# Substitutions in a minibinder against the TonB C-terminal region from Aquimarina

## The starting design

The starting design was an 82-residue helical minibinder for which no reliable position on the target could be predicted. Its target was the C-terminal region of a TonB protein from Aquimarina.

Target sequence: MIKRVYYISILVFTLFSCDNLVLKKENQKQVLKEKWNEIDKNQVDEPPLFEACKHVSEEEIELCFHNTINEQIGNYLQDQTITVKEPINDTIWVPLLITKDGDIVLEDFLVPDIITSQIPDFKDILEESIDNLPNVEPAHTRSTPVNTRYKLPLVISIN

Starting binder sequence: SLARRVRELLRIVLRRAYRRRMRRMIRERYGLNPDDYEEEVEEVAREVAEERVEEIMRSVESQGLFAMQSLAAFLQQKAQNQ

Predicted structure:
Amino acid sequence: MIKRVYYISILVFTLFSCDNLVLKKENQKQVLKEKWNEIDKNQVDEPPLFEACKHVSEEEIELCFHNTINEQIGNYLQDQTITVKEPINDTIWVPLLITKDGDIVLEDFLVPDIITSQIPDFKDILEESIDNLPNVEPAHTRSTPVNTRYKLPLVISIN
Amino acid sequence: SLARRVRELLRIVLRRAYRRRMRRMIRERYGLNPDDYEEEVEEVAREVAEERVEEIMRSVESQGLFAMQSLAAFLQQKAQNQ
Repeated sequence: MIKRVYYISILVFTLFSCDNLVLKKENQKQVLKEKWNEIDKNQVDEPPLFEACKHVSEEEIELCFHNTINEQIGNYLQDQTITVKEPINDTIWVPLLITKDGDIVLEDFLVPDIITSQIPDFKDILEESIDNLPNVEPAHTRSTPVNTRYKLPLVISIN
Repeated sequence: SLARRVRELLRIVLRRAYRRRMRRMIRERYGLNPDDYEEEVEEVAREVAEERVEEIMRSVESQGLFAMQSLAAFLQQKAQNQ
């Protein structure tokens, strides 16, 4: 028995009994879209969440989290007016710990030599930018706050 | 172009995410087998994703080239990892 047809037939049965494959297909898609739009997309229970991201759908929470961090760090680094003798064009994957208490902490990692040789205080600058991030609602598992790890792709392009 | 690449990656990542959640909705909220609705799920997920891709692109383009490059790297990883 076709369950999609069953739901549509109940709705249409009170008015008409006639169906065809094209009409049933269009009705099934429209019903699915209506039900999708009815879902409470604000019910996010698992990933870390910035205040600025509370209104986005479950599918976009991770994207919003990335964009929020990247915007803040990128703006901070641009304000530092960093200059170099040799061009740097690299993507570094910055390891962050989001603690169950809502803190974002820079974890230790190996910075490429081309960066450390020209910007010896790079980790300190990066850590300061992270300390200025807004507080985050931590991730939860079954309503219990948990630590999570996130690798931020930070693009560095200095000519 | 970088914008075209980011649009493509957003489509992949968002369509996959929306499909997954729609299948969960069909199973858990309505007690139905999502495999019976796969064509409708794919089509609706594509439509919802296209609307969101353009909204996100407008926001990210206003943030500049480095934001776009960082997003591309992020999406590339998500698209590969499943």

All structures and outcomes described here were computed, and no affinity was measured. Each variant was made from, and compared with, the best design up to that point, called the reference.

## Binder helices 1 and 2 against the target's helices

In the isoleucine 56 to tryptophan variant, the predicted bond with the target was stronger than in the starting design. The binder now took up a defined position, in which Trp56 on helix 2 formed a hydrogen bond to target Glu60 and lay against target Leu63, Cys64 and Asn67. Tryptophan offers a broad ring and an NH donor, both absent from isoleucine, and that combination probably anchored the binder on this partly polar, partly nonpolar helix. The variant became the reference.

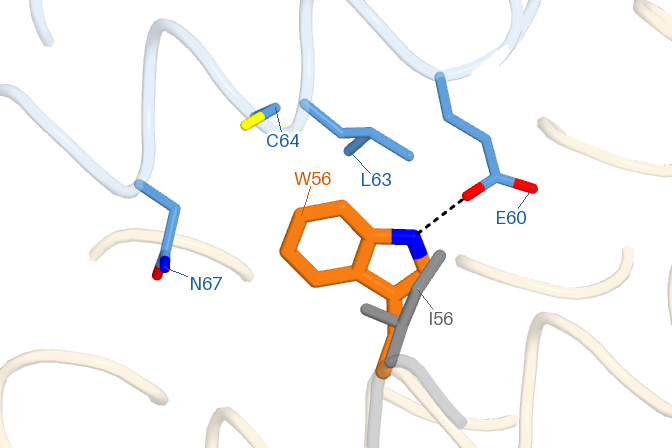
Binder isoleucine 56 to tryptophan with target Glu60, Leu63, Cys64 and Asn67, showing the old side chain in gray, the new one in orange and target residues in blue. Only one of the repeated predictions is pictured each time, with dashes for its possible hydrogen bonds; the text follows the consensus of the predictions, so the two can differ.

The tyrosine 18 to histidine variant was predicted to associate about as readily as the reference. On binder helix 1, Tyr18 had rested against target Trp36 and Glu59 and formed hydrogen bonds to target Ser57 and Glu60. His18 kept the packing and the bond to Glu60, and exchanged Ser57 for Trp36 as a hydrogen-bond partner. The smaller polar ring apparently did much the same job, and the reference was retained.

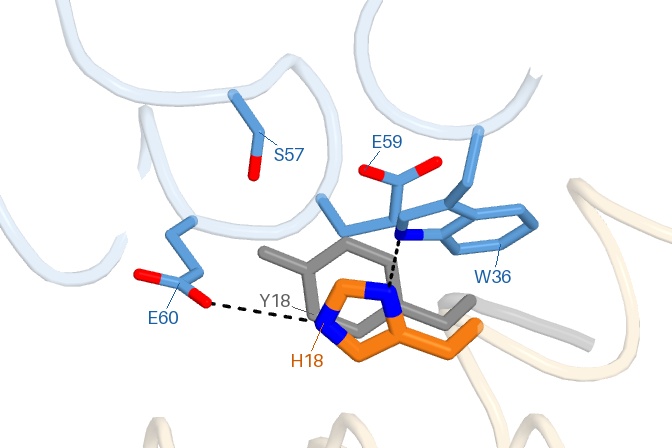
Binder tyrosine 18 to histidine, with target Trp36, Ser57, Glu59 and Glu60.

For this binder, combining tyrosine 18 to histidine, valine 44 to leucine and glutamine 69 to arginine was roughly neutral for predicted binding. His18 still lay against target Trp36 and Glu59, but without the tyrosine's hydrogen bonds. Leu44 touched target Leu32 and Lys33 but no longer Lys29, while Arg69 met target Val155 just as the glutamine had. Elsewhere, binder Arg21 reached target Ile39, and binder Glu47 lost its salt bridge to target Lys33. Gains and losses may have cancelled, and the combination was not adopted.

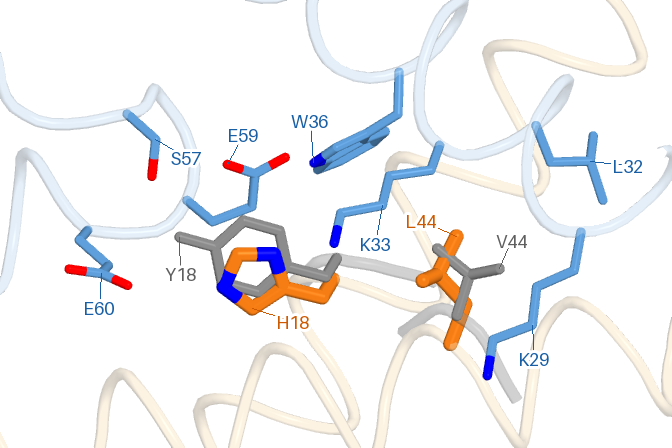
Binder tyrosine 18 to histidine and valine 44 to leucine, with target Lys29, Leu32, Lys33, Trp36, Ser57, Glu59 and Glu60.

In the valine 41 to leucine variant, the modelled interaction was about as strong as in the reference. Either side chain at this helix 2 position leaned on target Leu32. The extra carbon found no new partner, which may explain the lack of effect, and Val41 stayed.

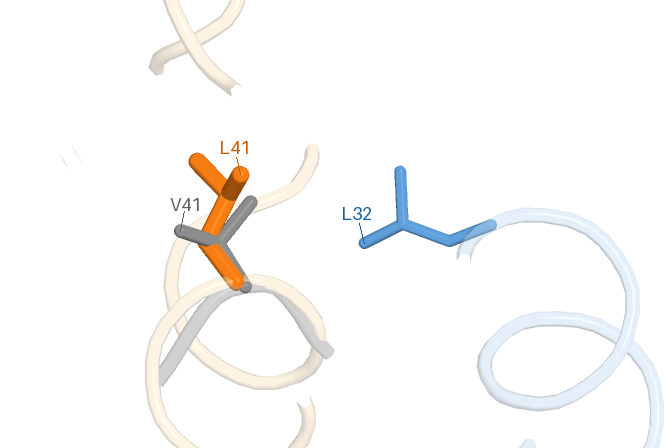
Binder valine 41 to leucine, with target Leu32.

The alanine 17 to histidine variant was expected to associate less readily than the reference. Ala17 on binder helix 1 had sat against target Glu59, whereas with histidine the binder could no longer be placed reliably. A site that fitted a methyl group may have lacked room for a ring, although there was no dependable structure to confirm this. Alanine was kept.

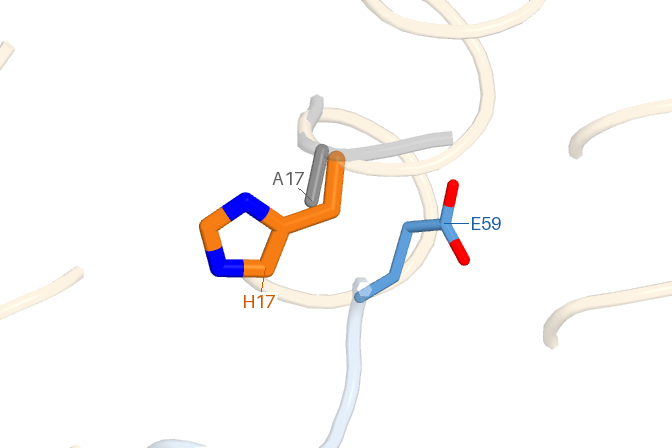
Binder alanine 17 to histidine, with target Glu59.

## Binder helix 3 and the target's strands

For this binder, phenylalanine 66 to asparagine helped predicted binding. Phe66 on helix 3 had only grazed target Asn70 and Gln78, whereas Asn66 settled against target Val155. Binder Ala73 also gained contact with target Trp93, although hydrogen bonds from binder Tyr18 to target Ser57 and from binder Gln63 to target Asn67 were lost. Removing a bulky, little-used ring may have let helix 3 sit better against the strands. This variant became the reference.

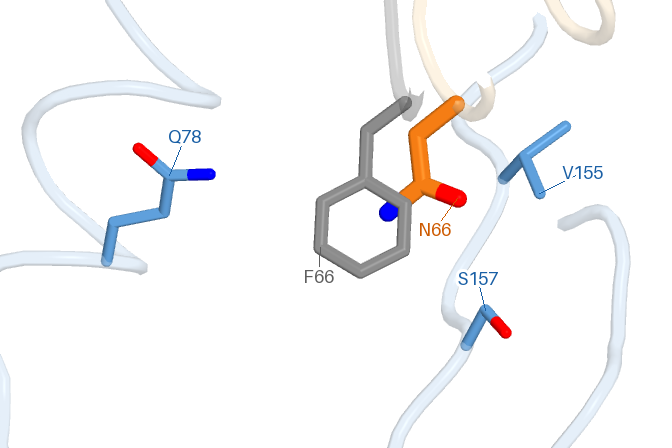
Binder phenylalanine 66 to asparagine, with target Gln78, Val155 and Ser157.

In the serine 70 to asparagine variant, the computed bond with the target was far weaker than in the reference. Binder Ser70 had formed hydrogen bonds to target Asn70 and the backbone of target Pro153. The new asparagine instead bonded to the backbone of target Val155, and binder Ala73 came away from target Trp93 and Pro153. The longer side chain probably displaced helix 3 from a close fit that the small hydroxyl had allowed. The return of the hydrogen bonds from binder Tyr18 and Gln63 did not compensate, and serine was kept.

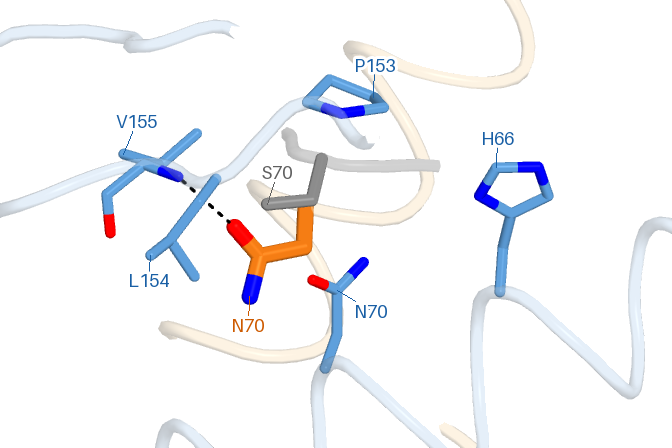
Binder serine 70 to asparagine, with target His66, Asn70, Pro153, Leu154 and Val155.

A variant carrying arginine 21 to glutamine, valine 60 to alanine and serine 70 to asparagine was predicted to associate far less readily than the reference. It yielded no trustworthy arrangement of the complex. In the reference, binder Arg21 had lain against target Trp36 and Ile39 and formed salt bridges to target Glu58 and Glu59, which neutral glutamine cannot do. Binder Val60 had only brushed target Asn67. Because the position 70 substitution had already caused a large predicted loss alone, the cost of the other two could not be judged. None was carried forward.

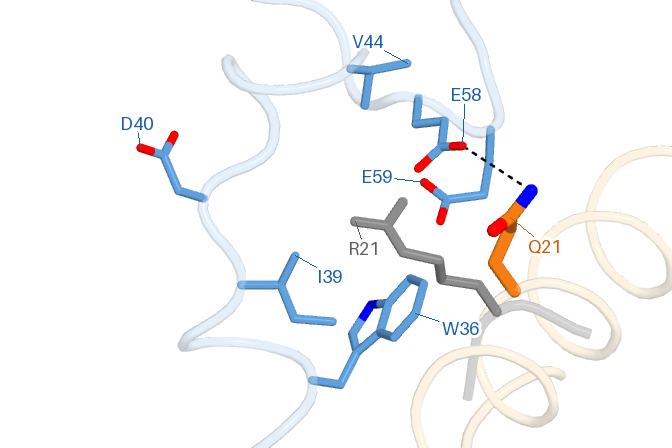
Binder arginine 21 to glutamine, with target residues including Trp36, Ile39, Asp40, Glu58 and Glu59.

For this binder, asparagine 66 to serine was essentially neutral for modelled binding. Ser66 rested on target Val155 as Asn66 had, suggesting that the earlier gain came from replacing phenylalanine with something small and polar, and did not require the amide. Asn66 remained in the reference.

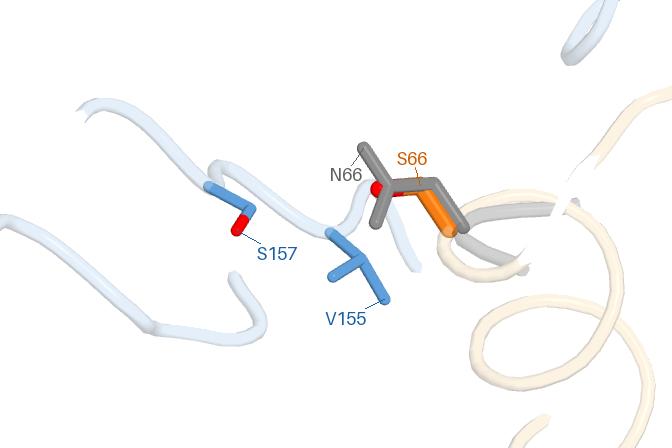
Binder asparagine 66 to serine, with target Val155 and Ser157.

In the glutamine 69 to arginine variant, the predicted interaction was stronger than in the reference. Arg69 kept the contact with target Val155 and added a hydrogen bond to target Asn89, plausibly through its longer reach. Binder Tyr18 and Gln63 also regained their bonds to target Ser57 and Asn67. Arg69 had not bonded to Asn89 in the earlier neutral combination, which still carried binder Phe66, so its benefit may depend on how helix 3 is seated. This variant became the reference.

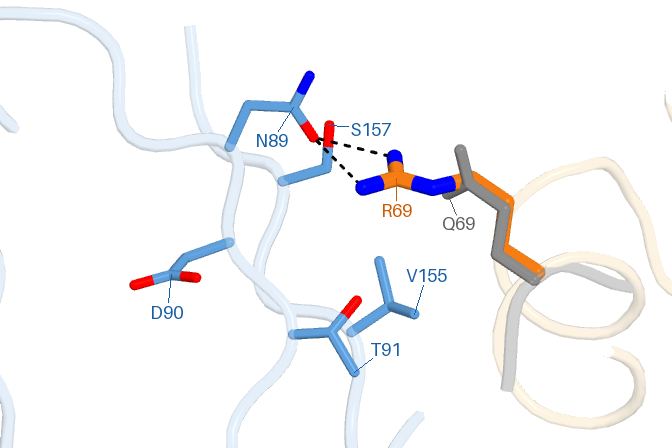
Binder glutamine 69 to arginine, with target Asn89, Asp90, Thr91, Val155 and Ser157.

## Charged side chains around the interface

The arginine 52 to glutamate variant was computed to associate far less readily than the reference. Arg52 on binder helix 2 had formed a salt bridge with target Glu60, and Glu52 placed a negative charge beside that same carboxylate. Turning attraction into repulsion next to the Trp56 site probably explained the loss, which a new salt bridge between binder Glu51 and target Lys33 did not offset. Arginine was kept.

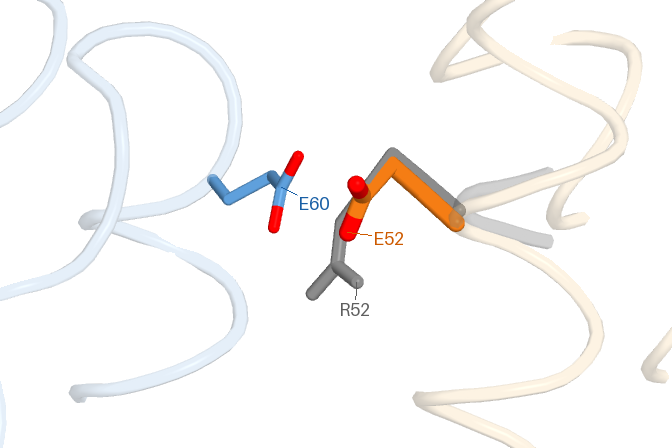
Binder arginine 52 to glutamate, with target Glu60.

For this binder, lysine 78 to leucine made little difference to predicted binding. Lys78 on helix 3 had formed a salt bridge with target Glu62, which Leu78 scarcely reached. This ion pair near the binder's C terminus apparently contributed little, and the reference was unchanged.

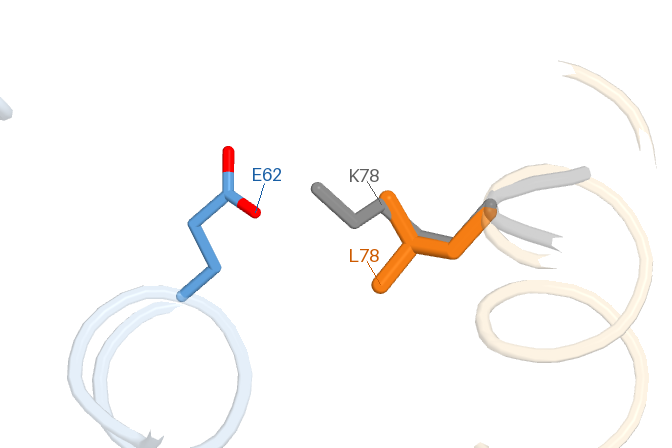
Binder lysine 78 to leucine, with target Glu62.

In the glutamate 39 to methionine variant, the expected bond with the target was about as strong as in the reference. Neither side chain at this helix 2 position made lasting contact with the target, consistent with a site outside the interface. The substitution was not adopted.

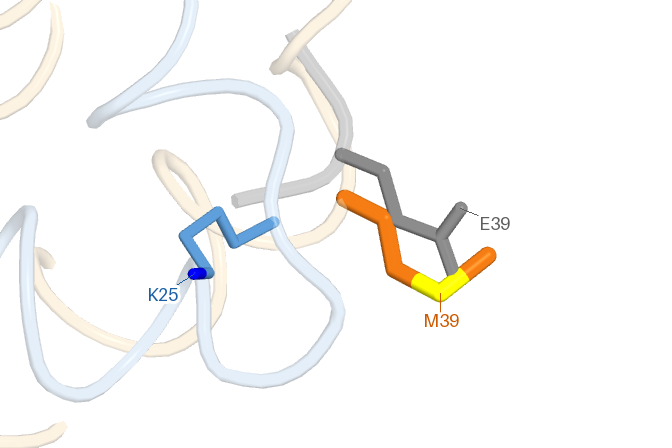
Binder glutamate 39 to methionine, with target Lys25.

The arginine 24 to histidine variant was predicted to associate about as readily as the reference. Arg24 on binder helix 1 had formed a salt bridge with target Glu58, while His24 found no stable partner. Binder Arg21 also paired with Glu58, which may have made this bridge dispensable. As in the two preceding variants, binder Val48 lost contact with target Trp36 at no evident cost. Arg24 stayed.

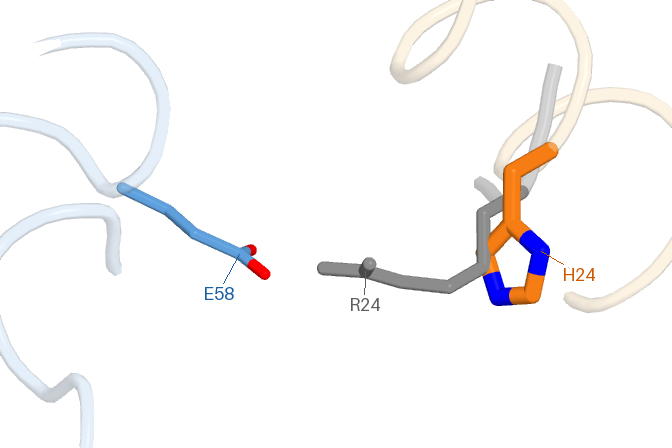
Binder arginine 24 to histidine, with target Glu58.

## The surface around target Trp36 and the interface margins

For this binder, tyrosine 18 to histidine, serine 59 to lysine and leucine 71 to threonine together helped predicted binding. His18 kept the packing against target Trp36 and Glu59 but lacked the tyrosine's hydrogen bonds. Lys59 on helix 2 lay against target Asn67, where serine had made no lasting contact, and Thr71, like leucine, only skimmed target Leu63 and His66. Binder Leu10, Glu40 and Val41 lost contacts elsewhere. The longer reach of Lys59 was a plausible contributor, but no variant isolated it, so the gain belonged to the set. All three substitutions entered the reference.

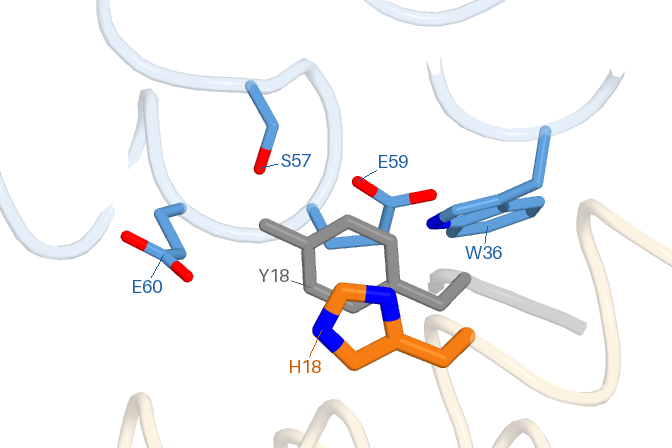
Binder tyrosine 18 to histidine in the combined variant, with target Trp36, Ser57, Glu59 and Glu60.

In the variant combining arginine 21 to tyrosine, arginine 29 to leucine and valine 44 to isoleucine, the modelled interaction was far weaker than in the reference. Tyr21 still touched target Ile39, Glu58 and Glu59, but lost the salt bridges to those glutamates and the contact with target Trp36. Leu29 gave up a marginal contact with target Ile39, Ile44 added one with target Trp36, and binder Lys59 left target Asn67. Loss of the positive charge at position 21 was a likely cause, although the substitutions were not tested separately. The reference was retained.

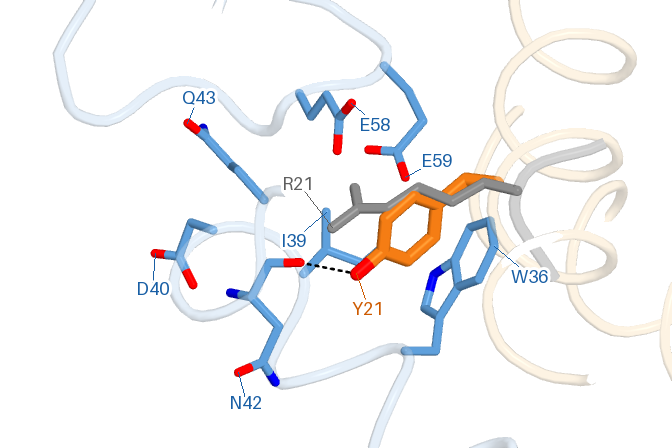
Binder arginine 21 to tyrosine, with target residues including Trp36, Ile39, Asp40, Glu58 and Glu59.

The aspartate 36 to valine variant was expected to associate less readily than the reference. Neither residue at this position on binder helix 2 made persistent contact with the target, so the contacts did not explain the result. Aspartate was kept.

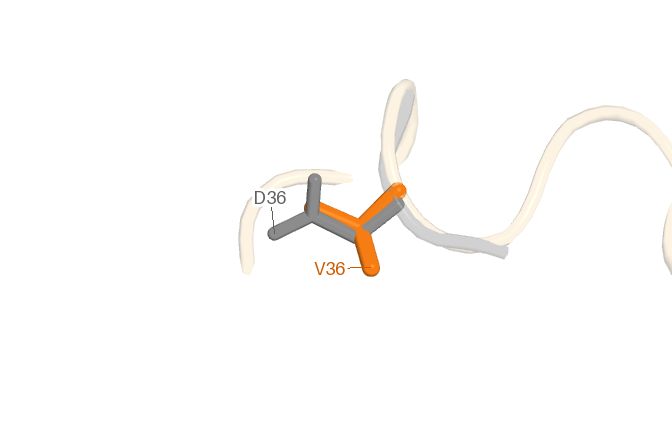
Binder aspartate 36 to valine, with the old binder laid onto the new pose and no target residue close enough to be drawn.

## The complete interface

The best design overall was the variant that added His18, Lys59 and Thr71 to the previously adopted Trp56, Asn66 and Arg69. Its predicted binding was far better than that of the starting design, and its interface was modelled with confidence.

Final binder sequence: SLARRVRELLRIVLRRAHRRRMRRMIRERYGLNPDDYEEEVEEVAREVAEERVEEWMRKVESQGLNAMRSTAAFLQQKAQNQ

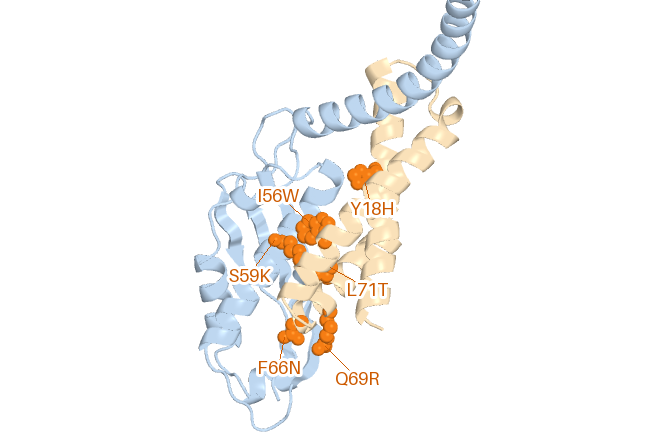
The whole final complex, with the target in pale blue, the binder in pale orange and side chains that differ from the start as orange spheres.

On the target's helices, the predictions favored a large ring with a hydrogen-bond donor at binder position 56, where tryptophan spanned target Glu60, Leu63, Cys64 and Asn67. They also favored positive charge facing the target's acidic run from Glu58 to Glu60, supplied by binder Arg52 and probably Arg21, which was changed only in combinations. Either tyrosine or histidine served at binder position 18, and Lys59 and Thr71 were supported only as a set with His18. Toward the target's strands, the predictions favored a small polar residue at binder position 66, serine at 70 beside the backbone of target Pro153, and arginine at 69 where it could reach target Asn89.

The predictions disfavored a negative charge at binder position 52 and added bulk at the apparently tight positions 17 and 70. They also disfavored valine in place of binder Asp36, despite its lack of steady target contact. Binder positions 24, 39, 41 and 78 tolerated the substitutions tried, even where a salt bridge was lost, and appeared to offer the most freedom.